# Side-chain swaps in a minibinder for a bacterial plasmid partition protein

A histidine stands out on the helical surface of the target, a bacterial plasmid partition protein, offering a ring for both packing and hydrogen bonding. The structures and binding effects described here all come from computation, and none is an experimental result.

Target sequence: MGVKFKYMNIKIKDRINTTKNQSENEISFNEDKIERFLFLKERLAINFQKEIHNKIETMKILKEIKDKEYYKLDGYQNFEMFTRNYKIAKSQAYEYLRIANAIEEGLVKEKDIIENGIQNSLFLLKDKEGMKIKKSNRNFIRPLRFQFKTENAYIYYKSKAKFTSFLLEKLLKDKEELLNEIMKEYKKYRKYK

Starting minibinder, 87 residues: GPEGLTMEEQVETAREMLKELERLIEEGDSKGAIKAYRKLAKFLRLSIQQAMLAGDEAIKELYELFDIAAQANQLADALRAKVEAAQ

This histidine, target His53, is surrounded by binder Met52 from helix 2 and Leu62, Tyr63 and Phe66 from helix 3. Further along, binder Arg45 and Asp77 form salt bridges with target Glu42 and Arg43, respectively. Each mutant is made from and compared with the template, meaning the best design so far.

## 1. Glutamine in place of Asp29

With glutamine in place of Asp29, the binder scores level with the template, which is retained. The pose shifts, but neither side chain makes steady target contact from this loop, so the lost charge probably matters little.

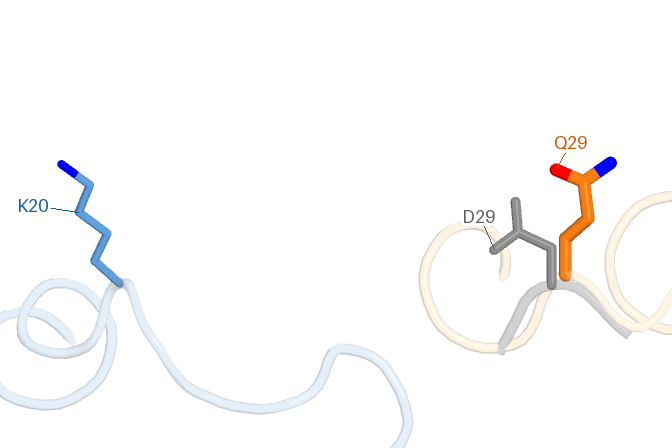
Glutamine (orange) in place of binder Asp29 (gray), with target Lys20 (blue). These views use one predicted model apiece and draw its polar contacts as dashes; some don't hold up in repeat predictions, and the text doesn't count them.

## 2. Glutamate in place of Met52

Glutamate in place of Met52 is predicted to be severely damaging and is discarded. The methionine lies against target Gln49, His53 and Ile114, whereas the mutant has no reliable bound arrangement. Burying a carboxylate in this partly nonpolar site is probably costly.

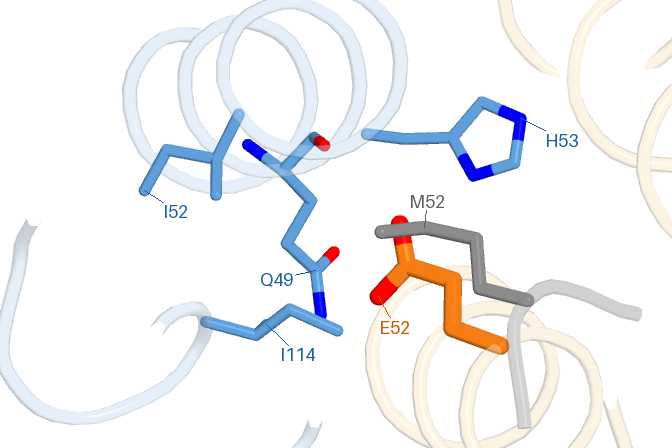
Glutamate in place of binder Met52, with target Gln49, Ile52, His53 and Ile114.

## 3. Glutamate in place of Arg45, leucine in place of Asp77

Combining glutamate in place of Arg45 with leucine in place of Asp77 scores far below the template, and neither is kept. The original residues pair with target Glu42 and Arg43; the mutant cannot be placed with confidence. Reversing one charge and erasing the other plausibly undoes both salt bridges, although the separate costs are unknown.

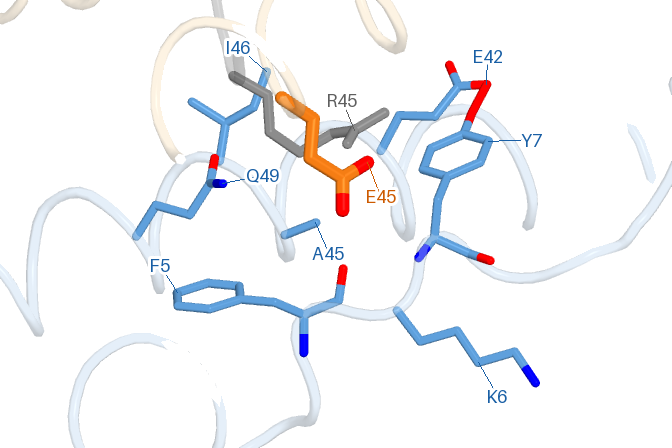
Glutamate in place of binder Arg45, with target residues including Glu42, Ala45, Ile46 and Gln49.

## 4. Lysine in place of Leu53, tyrosine in place of Phe66

With lysine in place of Leu53 and tyrosine in place of Phe66, the modelled interface deteriorates sharply, so the template stands. Binder Leu53, on helix 2, normally meets target Lys111 and Ile114, while Phe66 covers target Lys50 and His53. No dependable complex emerges. Repulsion between lysines or a poorly accommodated hydroxyl could be responsible.

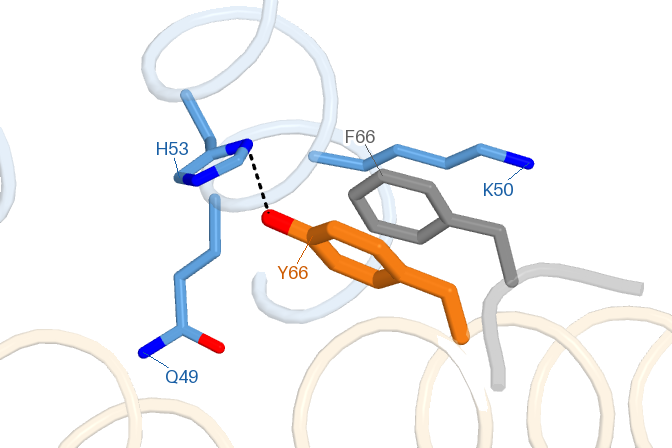
Tyrosine in place of binder Phe66, with target Gln49, Lys50 and His53.

## 5. Tryptophan in place of Arg80

Tryptophan in place of Arg80 is expected to help, and this mutant becomes the template. On helix 3, the arginine holds a positive charge close to target Arg36. The neutral indole instead rests against target Glu35, Arg36 and Phe39, probably trading repulsion for broad packing. As the pose shifts, binder Ile34 reaches target Glu35, and binder Gln87 hydrogen-bonds to target Asp32.

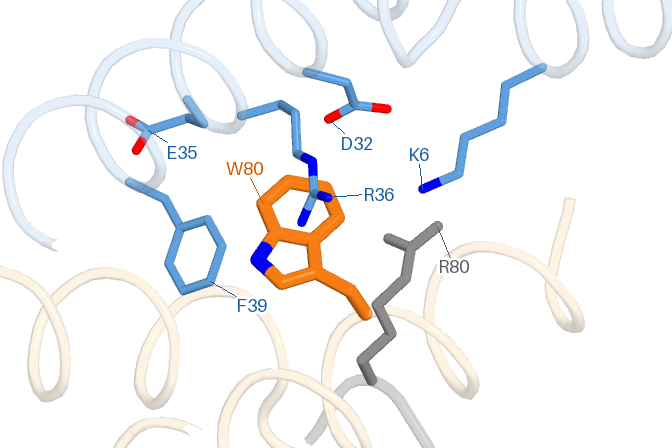
Tryptophan in place of binder Arg80, with target Asp32, Glu35, Arg36 and Phe39.

## 6. Phenylalanine in place of Met52

Phenylalanine in place of Met52 is computed to be highly unfavorable and is dropped. In the current template, methionine fits among target Gln49, Ile52, His53 and Ile114; with phenylalanine, the binding mode becomes uncertain. Hydrophobicity alone seems insufficient, perhaps because a rigid ring cannot follow the same contour.

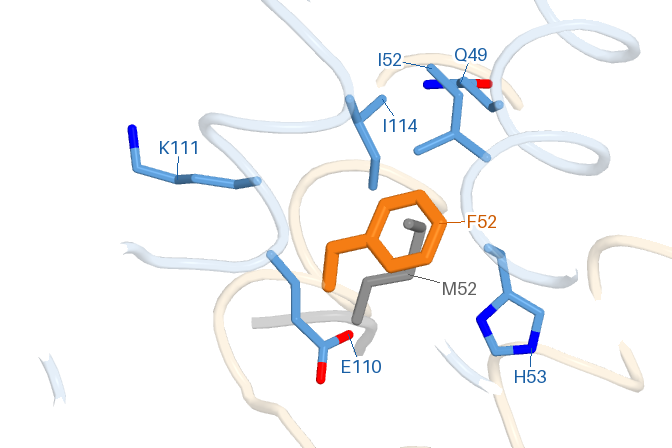
Phenylalanine in place of binder Met52, with target residues including Gln49, Ile52, His53 and Ile114.

## 7. Tyrosine in place of Leu62

The mutant with tyrosine in place of Leu62 scores far below the template and is set aside. Leucine sits against target His53, while tyrosine yields no trustworthy placement. The larger, more polar ring may crowd the cluster around the histidine.

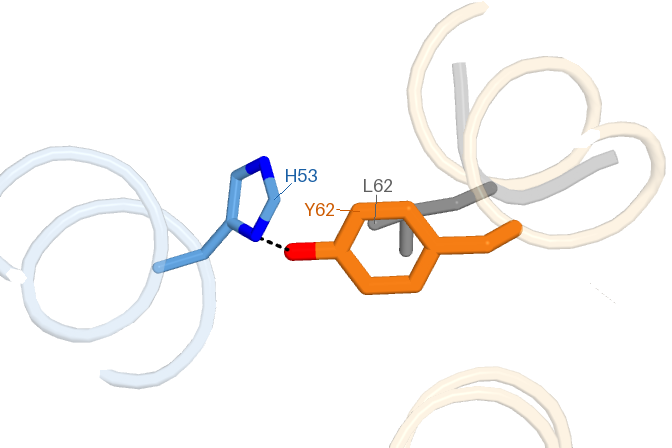
Tyrosine in place of binder Leu62, with target His53.

## 8. Tyrosine in place of Lys42

Tyrosine in place of Lys42 is predicted to be tolerated without benefit, leaving the template unchanged. Both side chains only graze target Glu42 from helix 2, which suggests a peripheral position with little need for a charge.

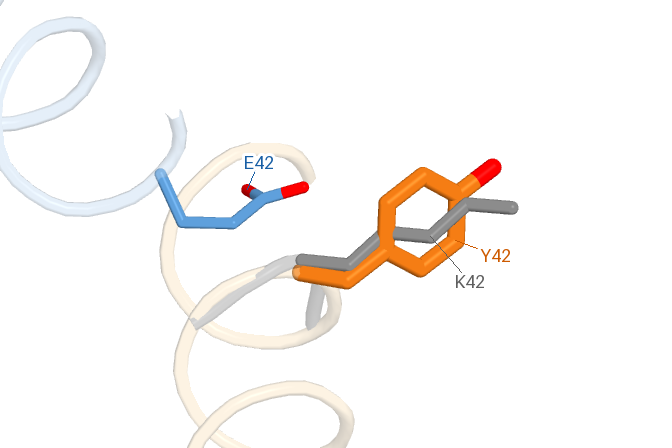
Tyrosine in place of binder Lys42, with target Glu42.

## 9. Arginine in place of Met52

Arginine in place of Met52 is expected to hurt greatly and is rejected. Methionine's packing against target Gln49, Ile52, His53 and Ile114 gives way to an ill-defined complex. Arginine is flexible but large and charged; taken with glutamate and phenylalanine, it suggests that this site needs a side chain both slender and nonpolar.

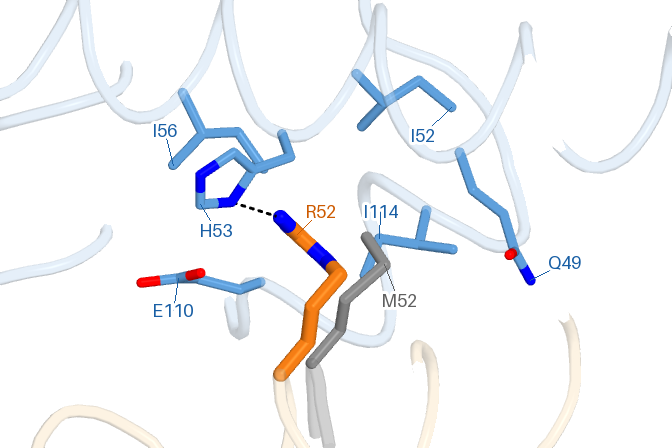
Arginine in place of binder Met52, with target residues including Gln49, Ile52, His53 and Ile114.

## 10. Serine in place of Ala76, histidine in place of Glu84

Serine in place of Ala76 plus histidine in place of Glu84 is computed to be neutral, and neither is carried forward. Despite a shifted pose, serine lies against target Phe39 as alanine does, presumably because it is similarly small. Position 84, also on binder helix 3, has no persistent target contact in either form.

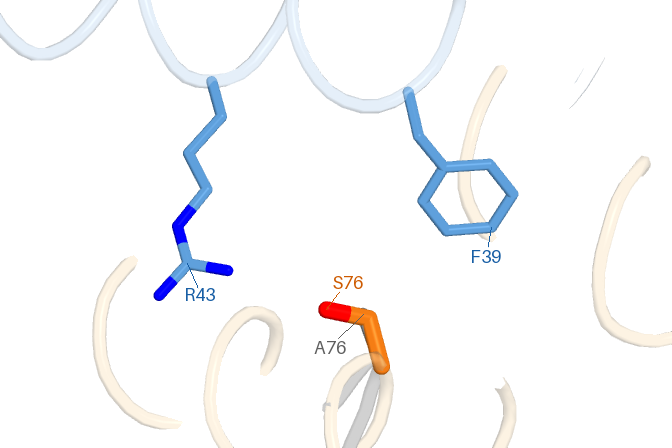
Serine in place of binder Ala76, with target Phe39 and Arg43 and the old binder overlaid on the new pose.

## 11. Phenylalanine in place of Leu44

The modelled interface deteriorates drastically with phenylalanine in place of Leu44, and the template is retained. This helix 2 leucine only brushes target Ile46, yet the mutant lacks a credible bound pose. So slight a contact does not explain the loss; the ring may disturb the binder's own packing.

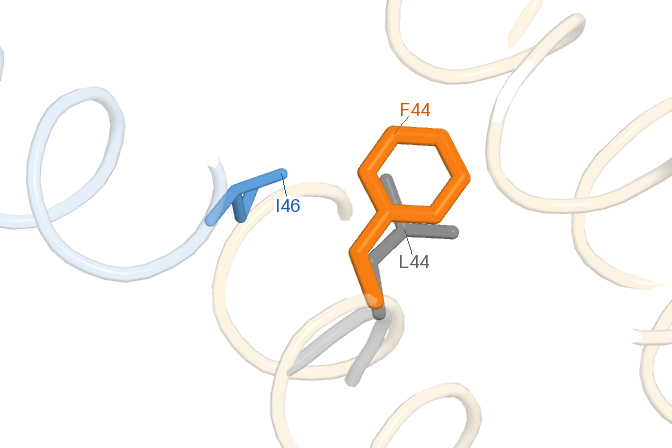
Phenylalanine in place of binder Leu44, with target Ile46.

## 12. Methionine in place of Arg45

Methionine in place of Arg45 scores below the template and is not kept. Arginine provides a salt bridge to target Glu42 and a backbone hydrogen bond with target Gln49, whereas methionine merely skims target Ala45 and Ile46. Binder Ile34 gains contact with target Phe39, but binder Ala41 leaves target Glu42, and binder Gln49 and Gln87 lose their hydrogen bonds to the target. Length without charge appears inadequate here.

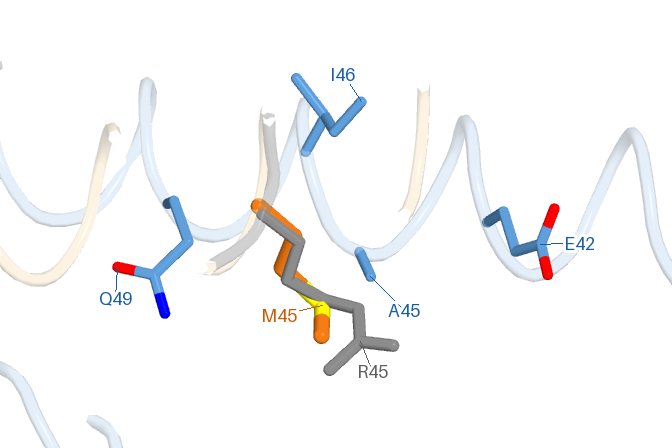
Methionine in place of binder Arg45, with target Glu42, Ala45, Ile46 and Gln49.

## 13. Serine in place of Lys42, asparagine in place of Arg45

Together, serine in place of Lys42 and asparagine in place of Arg45 are predicted to be damaging, and both are dropped. Serine, like lysine, hardly reaches target Glu42. Asparagine hydrogen-bonds to target Glu42 and the backbone of Glu42 and Ile46, and nestles against target Ala45 and Ile46. However, the salt bridge disappears, as do the packing of binder Ile34 and the hydrogen bond of binder Gln49. Neutral hydrogen bonds may not replace the ion pair, though asparagine is not tested alone.

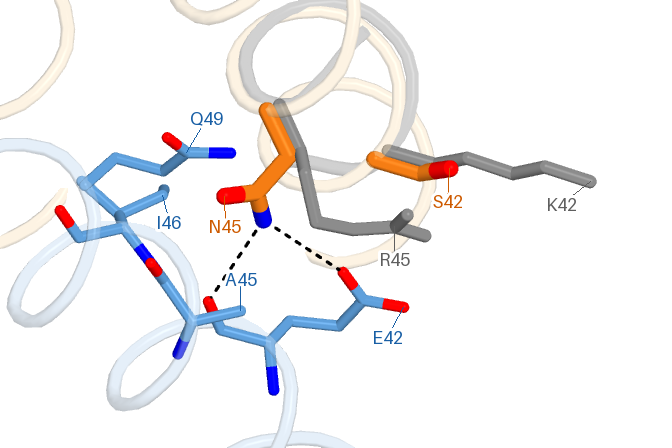
Asparagine in place of binder Arg45 and serine in place of Lys42, with target Glu42, Ala45, Ile46 and Gln49.

## 14. Histidine in place of Ile59, glutamine in place of Glu84

With histidine in place of Ile59 and glutamine in place of Glu84, the mutant scores about the same as the template, which stays. Both swaps lie on helix 3. Histidine gives up isoleucine's glancing contact with target His53, and binder position 84 remains unengaged. The pose shifts and binder Met52 leaves target Ile52, at no evident net cost.

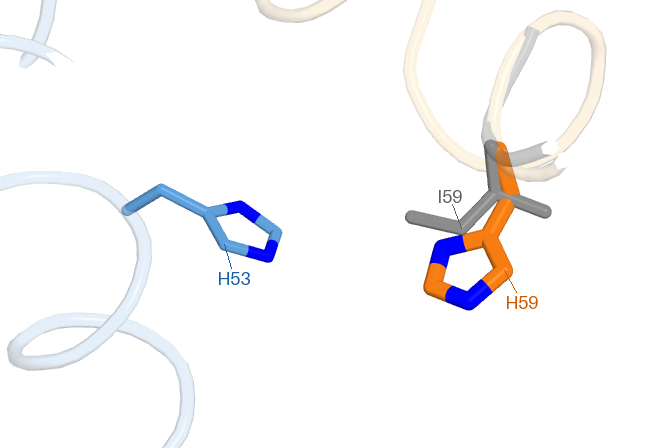
Histidine in place of binder Ile59, with target His53.

## 15. Phenylalanine in place of Ile34, arginine in place of Ile59

With phenylalanine in place of Ile34 and arginine in place of Ile59, the modelled interface improves, and both enter the template. In a shifted pose, phenylalanine on helix 2 preserves isoleucine's packing against target Glu35. Arginine exchanges a marginal contact with target His53 for a salt bridge to target Glu57. That ion pair is a plausible contributor, as is the broader aromatic surface, but neither swap can be credited alone.

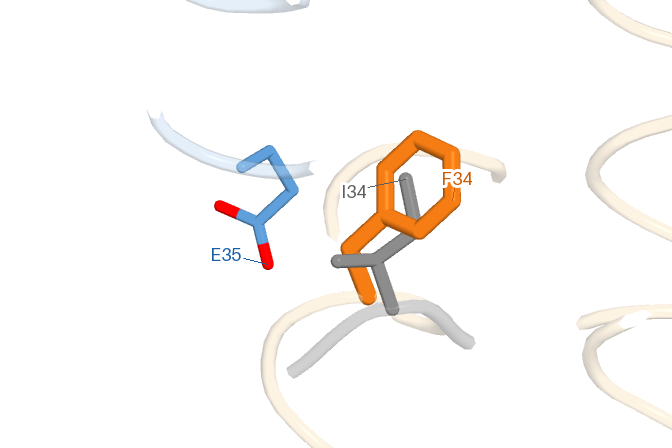
Phenylalanine in place of binder Ile34, with target Glu35.

## 16. Histidine in place of Arg38

Histidine in place of Arg38 is expected to make little difference, so the template keeps arginine. Either residue leans on target Leu38 from helix 2. The salt bridge to target Glu35 becomes a hydrogen bond, which apparently serves about as well here.

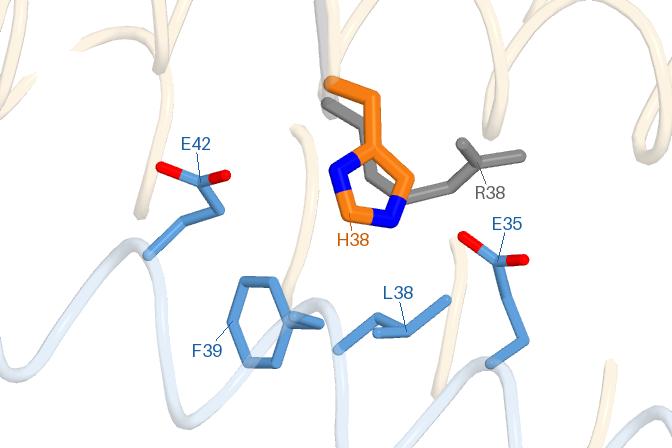
Histidine in place of binder Arg38, with target Glu35, Leu38, Phe39 and Glu42.

## 17. Serine in place of Tyr37

Serine in place of Tyr37 is computed to be favorable and is adopted. Both side chains contact target Phe39 from helix 2, but the pose changes. Binder Lys31 gains a salt bridge to target Asp32 and hydrogen bonds to the side chain and backbone of target Ser28, while binder Trp80 moves off target Glu35 and Phe39. Removing the bulky ring may let the helix settle where Lys31 can reach these partners.

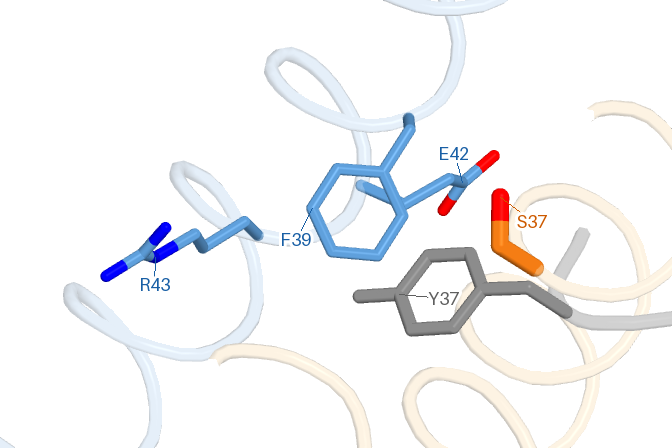
Serine in place of binder Tyr37, with target Phe39, Glu42 and Arg43.

## The final design

Mutant 17 is the best overall, scoring far above the starting binder with a confidently predicted interface. It carries phenylalanine in place of Ile34, serine in place of Tyr37, arginine in place of Ile59 and tryptophan in place of Arg80.

Final sequence: GPEGLTMEEQVETAREMLKELERLIEEGDSKGAFKASRKLAKFLRLSIQQAMLAGDEARKELYELFDIAAQANQLADALWAKVEAAQ

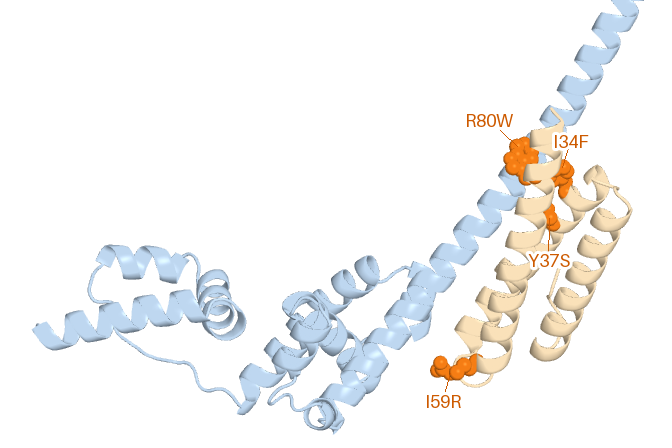
The whole final complex, with the target pale blue, the binder pale orange and side chains that differ from the start as orange spheres.

## What this target wants from a binder

Around target His53 and Ile114, the predictions favor closely fitted nonpolar side chains. Binder Met52 is the clearest case, since acidic, basic and aromatic replacements all fare much worse. Binder Leu62 and Leu44 are also preferred over the rings tried there. Binder Leu53 and Phe66 appear worth preserving, although they are only changed together.

In the middle of the site, the models favor complementary charge. Binder Arg45 pairs with target Glu42, and every mutant lacking it scores lower. Binder Asp77 pairs with target Arg36 and Arg43 in the final complex, though its contribution is not isolated.

Toward the ends, the predictions favor a large neutral ring at binder position 80, where tryptophan finally lies against target Phe29, Asp32, Lys33 and Arg36, and a small residue at position 37, facing target Phe39. They also favor binder Phe34 and Arg59 as a pair, meeting target Glu35 and Glu57. Binder positions 29, 38, 42, 76 and 84 show some latitude. The models argue against a positive charge beside target Arg36, loss of the salt bridge to target Glu42, and added charge or bulk in the packed cluster around target His53.